# Mutating a minibinder against Parabacteroides VapD

The target is virulence-associated protein VapD from an unclassified Parabacteroides. The sequence used here may represent one domain of the protein.

Target sequence: MHGIYLTFEKSKNASLLKKDICRLLSNNGFKPISDTFYICHDDGLLNIFRVIQSLKENVSFKDYIRDIHAFKMEDFSSFTDIIKE

Starting minibinder, 75 residues: PRIDVRIEREGVSLVASADLKDDGTLHVKTLLNDRETEKIFTHNAPEIFEIIEEAKKRGDEDMLISIFDFLAENN

Modelled complex:
């Protein structure tokens, strides 16, 4: 299982850019946990390469993304729903 | 450790190697359709090597071509 964590610069186009970034990551097997955190349950290593390649192809993403980190993890659990209930 | 890749098919000729050195650098040699490049990566060397290794293990030729083309253009 692999995760991607991003941080962003300020931009007047942030909503559109985040939506396009979400589409890009989703097309490459990464499901959104939030605007900044995505997970890929299977085959995450090669999907990370596809994401990096695609992000580099678009100058707007390159200028908007401040940091991007990828990591391998054994398991993931979200407790957001239980806290908000 | 070293990975060698040879792919010959219609429109594509790739002969490439990725050699992860003891000093932590990745030495990549690529001959793609007569374009020869040699690059040394100091950042993400083990991660790049793992990506190549996984693509080769799967026999994913399109991915291997894409990886080495990307590495040849980016350093």
């Amino acid at each position: 299982m692999h995760g991607i964590y991003l941080t962003f610069e300020k931009s007047k186009n942030a909503s559109l850019l985040k939506k396009d970034i979400c589409r890009l990551l989703s097309n490459n097997g990464f499901k959104p946990i939030s605007d900044t955190f995505y997970i890929c349950h299977d085959d995450g290593l090669l999907n990370i390469f596809r994401v990096i390649q695609s992000l580099k192809e678009n100058v707007s993403f390159k200028d908007y993304i401040r940091d991007i980190h990828a990591f391998k993890m054994e398991d993931f659990s979200s407790f957001t729903d239980i806290i908000k209930e | 450790p070293r990975i060698d890749v040879r792919i010959e098919r219609e429109g594509v000729s790739l002969v490439a190697s990725a050699d992860l050195k003891d000093d932590g650098t990745l030495h990549v040699k690529t001959l793609l359709n007569d374009r020869e490049t040699e690059k040394i990566f100091t950042h993400n060397a083990p991660e790049i090597f793992e990506i190549i290794e996984e693509a080769k293990k799967r026999g994913d030729e399109d991915m291997l071509i894409s990886i080495f083309d990307f590495l040849a253009e980016n350093n």

The site is a helical surface of VapD, where hydrophobic L45, L46 and F49 lie beside polar R50, Q53 and K56. Binder helix 1 covers the leucines with E50, I51, E54, A55 and R58. Helix 2 sets M63, I67 and F70 against target F49, while binder S66 and N74 form hydrogen bonds to target Q53 and K56, respectively.

None of these binders has been made or tested, so all structures and binding effects are predictions. Each candidate is built from and compared with the template, the best design so far.

## M63->A/S66->D

Predicted binding after M63->A/S66->D is far worse than that of the template. In helix 2, M63 lies against target L46, F49 and R50, and S66 hydrogen-bonds to target Q53. The candidate has no reliable bound model. Alanine plausibly leaves a gap where methionine fits, although the two mutations cannot be judged separately.

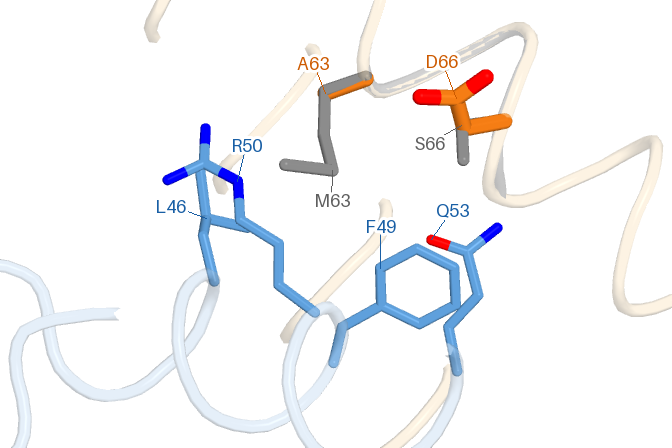
M63->A/S66->D overlaid on the template's pose, with old side chains gray, new ones orange, and target L46, F49, R50 and Q53 blue. Throughout, dashed lines are the polar contacts of just the one model drawn; the discussion ignores those that don't recur across predictions.

## E54->F/S66->N/F70->M

Bearing E54->F/S66->N/F70->M, the binder is predicted to bind much less strongly. Template E54 meets target L45 and L46, S66 bonds to target Q53, and F70 spans target F49, Q53 and K56. Trading that broad ring for flexible methionine may cost packing, but the candidate's placement is too uncertain to tell.

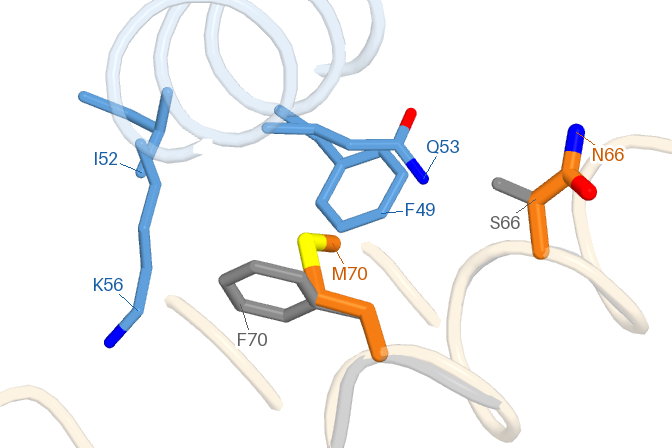
F70->M and S66->N on the template's pose, beside target F49, I52, Q53 and K56.

## A55->L/D60->W/I67->Y

Candidate A55->L/D60->W/I67->Y shows a large loss in computed affinity. In the template, A55 rests on target L46, loop residue D60 grazes target R50, and I67 contacts target F49. All three replacements are bulkier, so crowding is a reasonable guess, though there is no dependable complex to inspect.

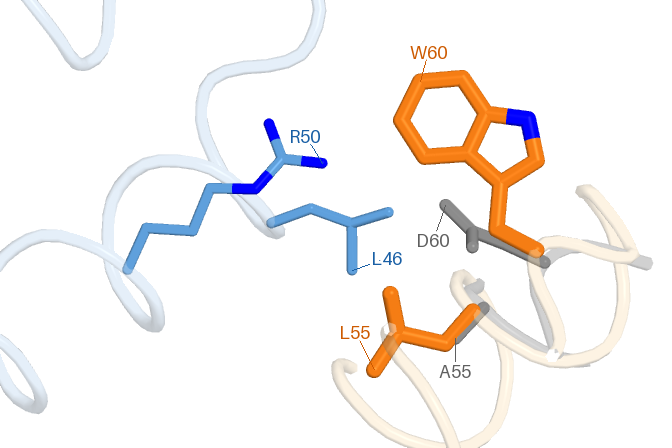
A55->L and D60->W on the template's pose, near target L46 and R50.

## A55->E/M63->G/N74->L

After A55->E/M63->G/N74->L, modelled binding falls far below the template's. How this candidate would sit is unresolved. Glycine removes the side chain that covers target L46, F49 and R50, and tends to destabilize helices. Glutamate would bring charge toward target L46, and leucine's side chain cannot hydrogen-bond to target K56. Any of these could contribute.

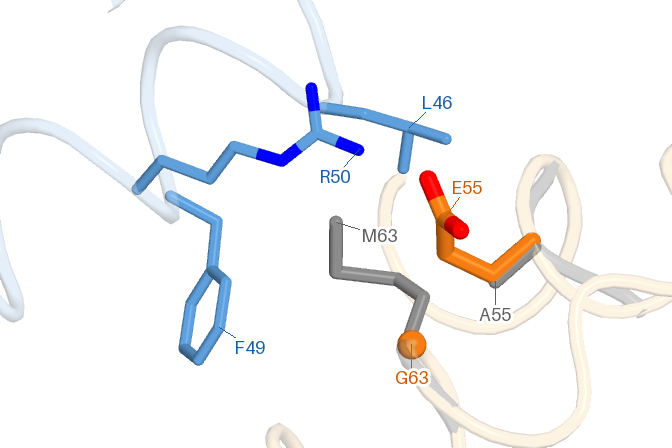
M63->G and A55->E superimposed on the template's pose, with target L46, F49 and R50.

## E54->V/N75->Q

With E54->V/N75->Q, the binder is expected to bind less strongly. Template E54 leans on target L45 and L46, whereas terminal N75 has no lasting contact with VapD. Valine seems chemically suited to the leucines, but the candidate cannot be placed reliably, and the contacts do not explain the loss.

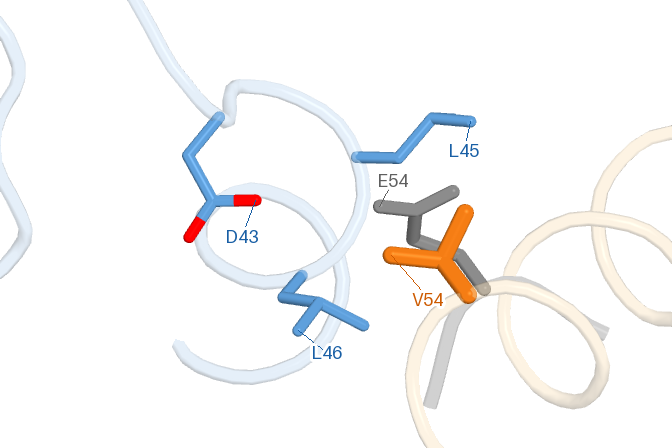
E54->V beside target D43, L45 and L46.

## E50->N/I51->A/E54->W

Candidate E50->N/I51->A/E54->W gives a large drop in predicted affinity. All three original helix 1 residues touch target L45, with I51 also reaching target F49 and E54 target L46. No convincing bound arrangement emerges. Alanine may remove hydrophobic packing that a tryptophan one turn away cannot replace.

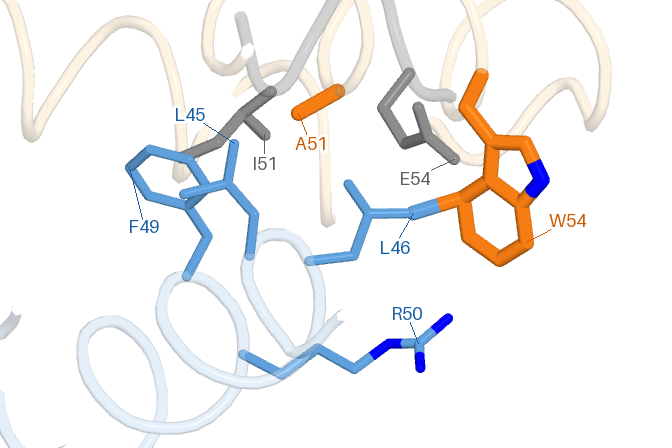
I51->A and E54->W with target L45, L46, F49 and R50.

## A55->M/D60->E/N74->L

Computed binding after A55->M/D60->E/N74->L is worse than the template's. The mutations lengthen the side chains near target L46 and R50 and remove the amide beside target K56. Losing that hydrogen bond may matter, but the new contacts are uncertain. The starting design remains the template.

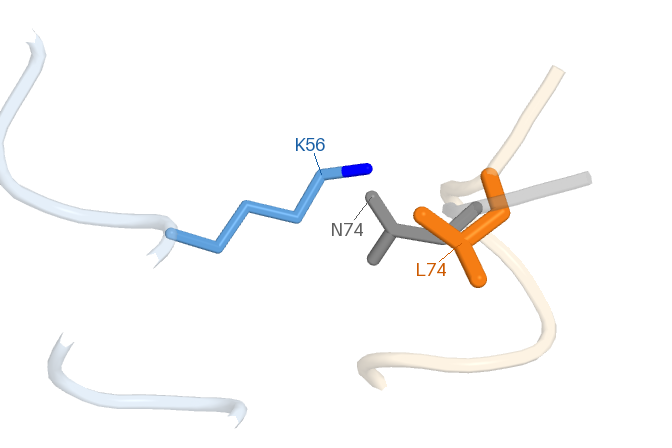
N74->L laid onto the template's pose, next to target K56.

## T42->R/E47->M/E54->V

Bearing T42->R/E47->M/E54->V, the binder is predicted to bind much more strongly, and it becomes the template. In helix 1, E47 has no stable target contact, but M47 reaches target L45 and I48 and the strand residues A70 and F71. Binder V54 keeps target L46 while giving up L45, and loop position 42 makes no steady contact before or after.

Elsewhere, binder S66 gains target F49 and binder F70 gains target I52. Binder N74 loses its packing against target K56 but keeps the hydrogen bond.

A likely inference is that flexible, nonpolar methionine extends the interface over a patch ill suited to glutamate. No candidate isolates it, however. Since E54->V also appears in an earlier, weaker candidate, its own contribution is unclear.

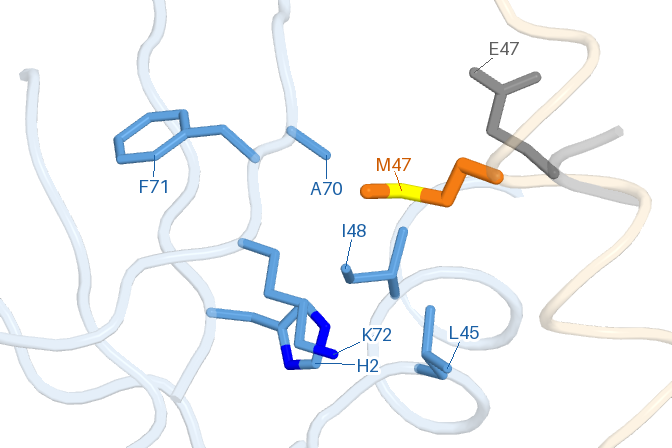
E47->M among target H2, L45, I48, A70, F71 and K72.

## V54->P/R58->D

For candidate V54->P/R58->D, the prediction is a large loss in affinity. Template V54 and R58 both press against target L46. Proline probably distorts helix 1, and aspartate lacks arginine's long aliphatic stem and could repel target D43. Without a trustworthy bound model, neither idea can be checked.

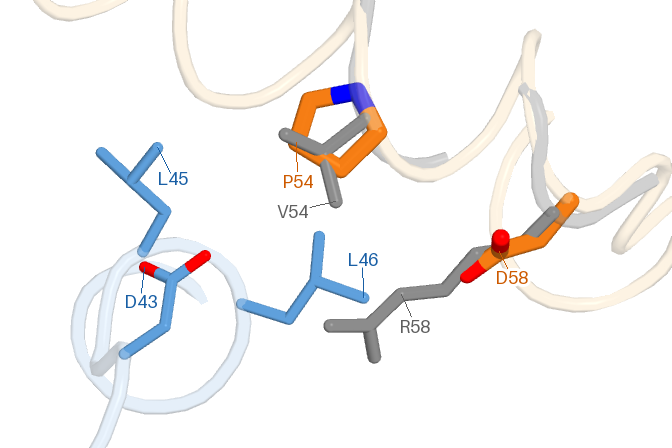
V54->P/R58->D on the template's pose, with target D43, L45 and L46.

## A55->R/S66->H

Predicted binding after A55->R/S66->H is much poorer than the template's. Template A55 only brushes target L46, while S66 touches target F49 and hydrogen-bonds to Q53. The larger arginine and histidine may fit these spaces badly, though their positions in the complex are unresolved.

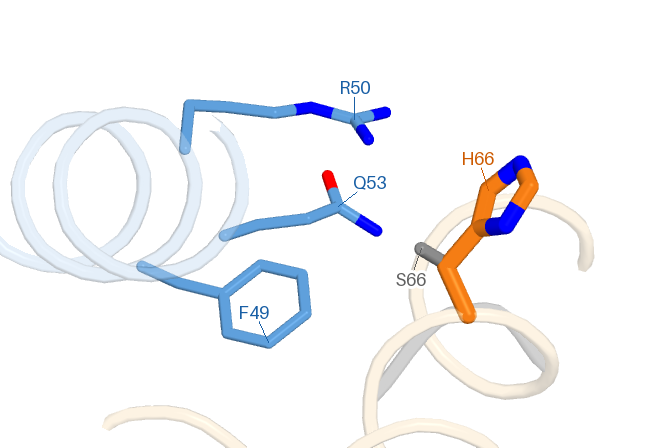
S66->H overlaid on the template's pose, near target F49, R50 and Q53.

## A55->S/M63->R/N74->W

Carrying A55->S/M63->R/N74->W, the binder is expected to bind far less strongly. Binder R63 retains methionine's contact with target L46, loses the packing on F49 and R50, and puts its positive charge near that target arginine. Binder W74 exchanges the hydrogen bond to target K56 for contact with I52, and binder S55, like alanine, just skims target L46.

Binder E50 gains a salt bridge to target K72, while binder S66 loses target F49. Repulsion and lost packing at position 63 offer a plausible, though unisolated, explanation.

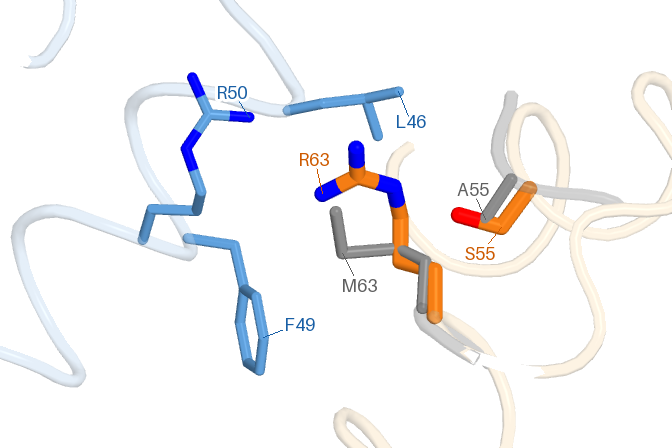
M63->R and A55->S beside target L46, F49 and R50.

## I51->F/S66->D

Candidate I51->F/S66->D shows a gain in computed affinity and becomes the template. Binder F51 keeps isoleucine's contacts with target L45 and F49 and adds L46 and I48. Binder D66 gives up the hydrogen bond to target Q53, stays against F49, and both packs against and forms a salt bridge with target R50. Target L45 now meets binder V54 instead of M47.

The ring appears to cover the hydrophobic surface more fully while the carboxylate complements the arginine, and either could supply the gain. S66->D also occurs in the much weaker first candidate, which suggests that the earlier loss arises from M63->A or from the different background.

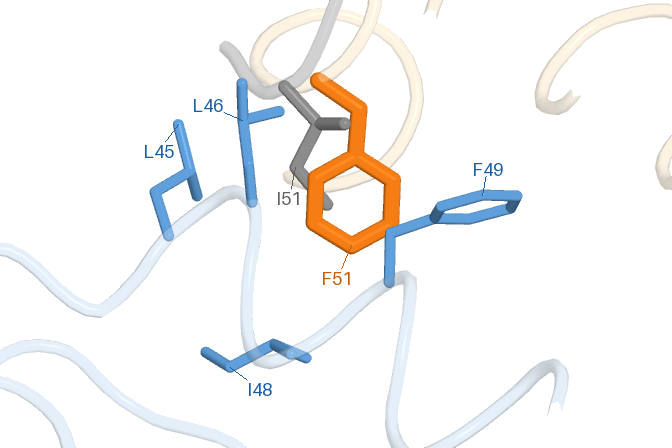
I51->F among target L45, L46, I48 and F49.

## E50->W/F70->S

After E50->W/F70->S, modelled binding is far worse than the template's. Template E50 touches target L45, and F70 lies across target F49, I52, Q53 and K56. The candidate finds no well-defined placement. Small, polar serine is unlikely to replace the ring's packing, although tryptophan may also interfere.

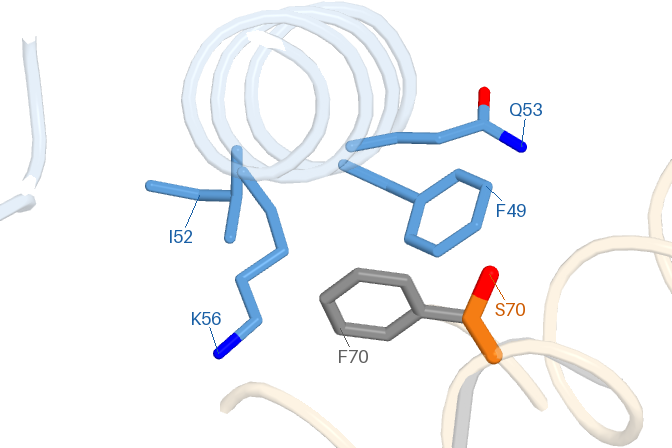
F70->S on the template's pose, with target F49, I52, Q53 and K56.

## F51->M/M63->A

With F51->M/M63->A, the binder is predicted to bind less strongly. Binder M51 holds target L45, I48 and F49 but loses L46. Binder A63 loses target F49 and scarcely reaches L46 and R50. Binder M47 and A55 settle against target L45 and L46, respectively, apparently too little to offset the thinner packing at the mutated positions.

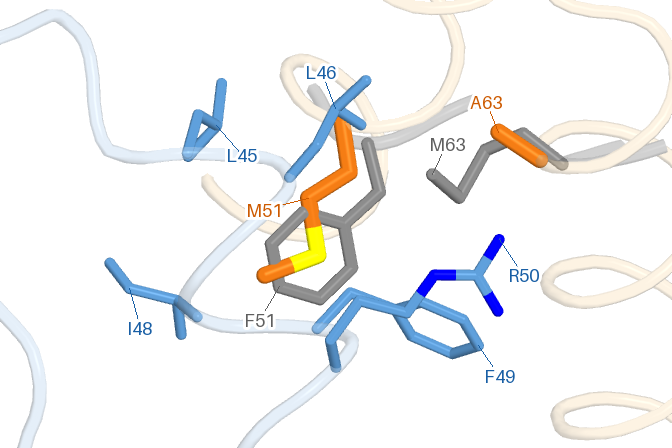
F51->M/M63->A with target L45, L46, I48, F49 and R50.

## F70->Y/N74->K

Candidate F70->Y/N74->K gives a large loss in predicted affinity. Tyrosine adds a hydroxyl to the ring that contacts target F49, I52, Q53 and K56, and lysine replaces a hydrogen-bonding partner of K56 with a like charge. Burial of the hydroxyl or repulsion could be responsible, but the bound geometry is uncertain.

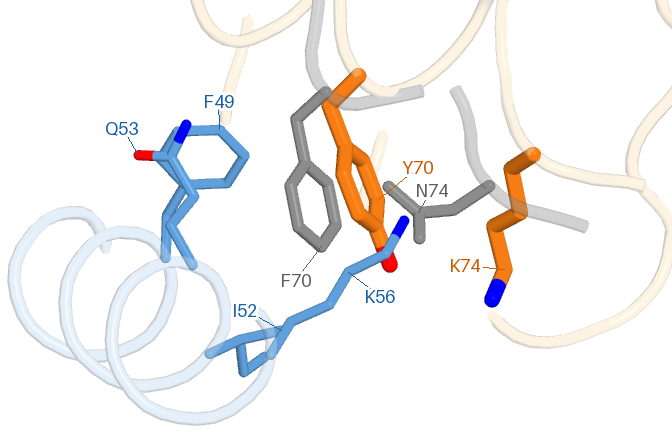
F70->Y/N74->K near target F49, I52, Q53 and K56.

## F51->Y/A55->G/F70->W

Computed binding after F51->Y/A55->G/F70->W falls far short of the template's. Both template phenylalanines contact target F49, and A55 lightly touches target L46. Larger rings bearing polar groups may fit poorly, and glycine may loosen helix 1. No reliable complex is available to distinguish these effects.

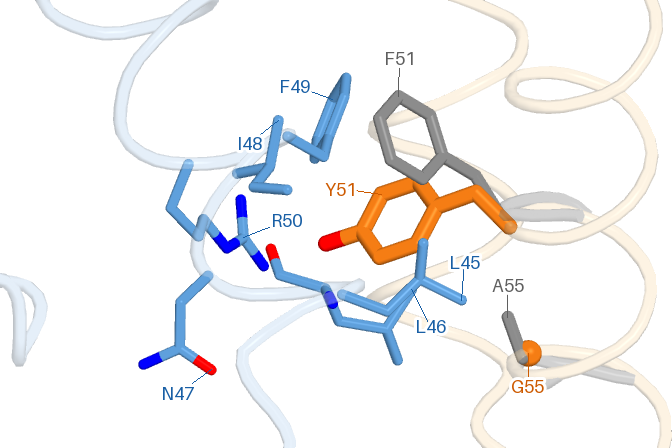
F51->Y and A55->G on the template's pose, with target L45, L46, N47, I48, F49 and R50.

## The final design: T42->R/E47->M/I51->F/E54->V/S66->D

The best design combines T42->R/E47->M/E54->V with I51->F/S66->D. Its interface is confidently modelled, and it is predicted to bind far more strongly than the starting design.

Final sequence: PRIDVRIEREGVSLVASADLKDDGTLHVKTLLNDRETEKIFRHNAPMIFEFIEVAKKRGDEDMLIDIFDFLAENN

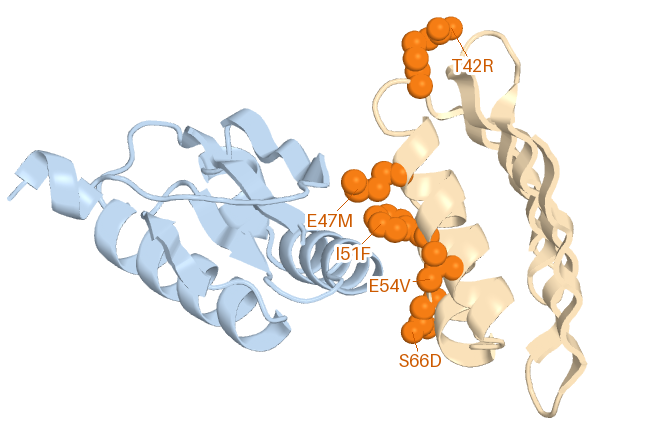
The whole final complex, with VapD pale blue, the binder pale orange, and side chains that differ from the start as orange spheres.

## What VapD wants from a binder

The predictions favor broad hydrophobic coverage of target L45, L46, I48 and F49. Binder helix 1 supplies an aromatic F51, supported by V54 and E50, while flexible M47 extends the interface to target A70 and F71. Helix 2 surrounds target F49 with a long nonpolar M63, a branched I67 and an aromatic F70.

Around this core, the models favor complementary polar groups: binder R58 pairs with target D43, binder D66 with target R50, and binder N74 with target K56.

They disfavor a small or positively charged residue at binder position 63 and proline within helix 1. Every candidate that replaces binder A55, I67, F70 or N74 also has weaker predicted binding. Because all the mutations come in combinations, these preferences describe the interface as a whole more securely than any single position.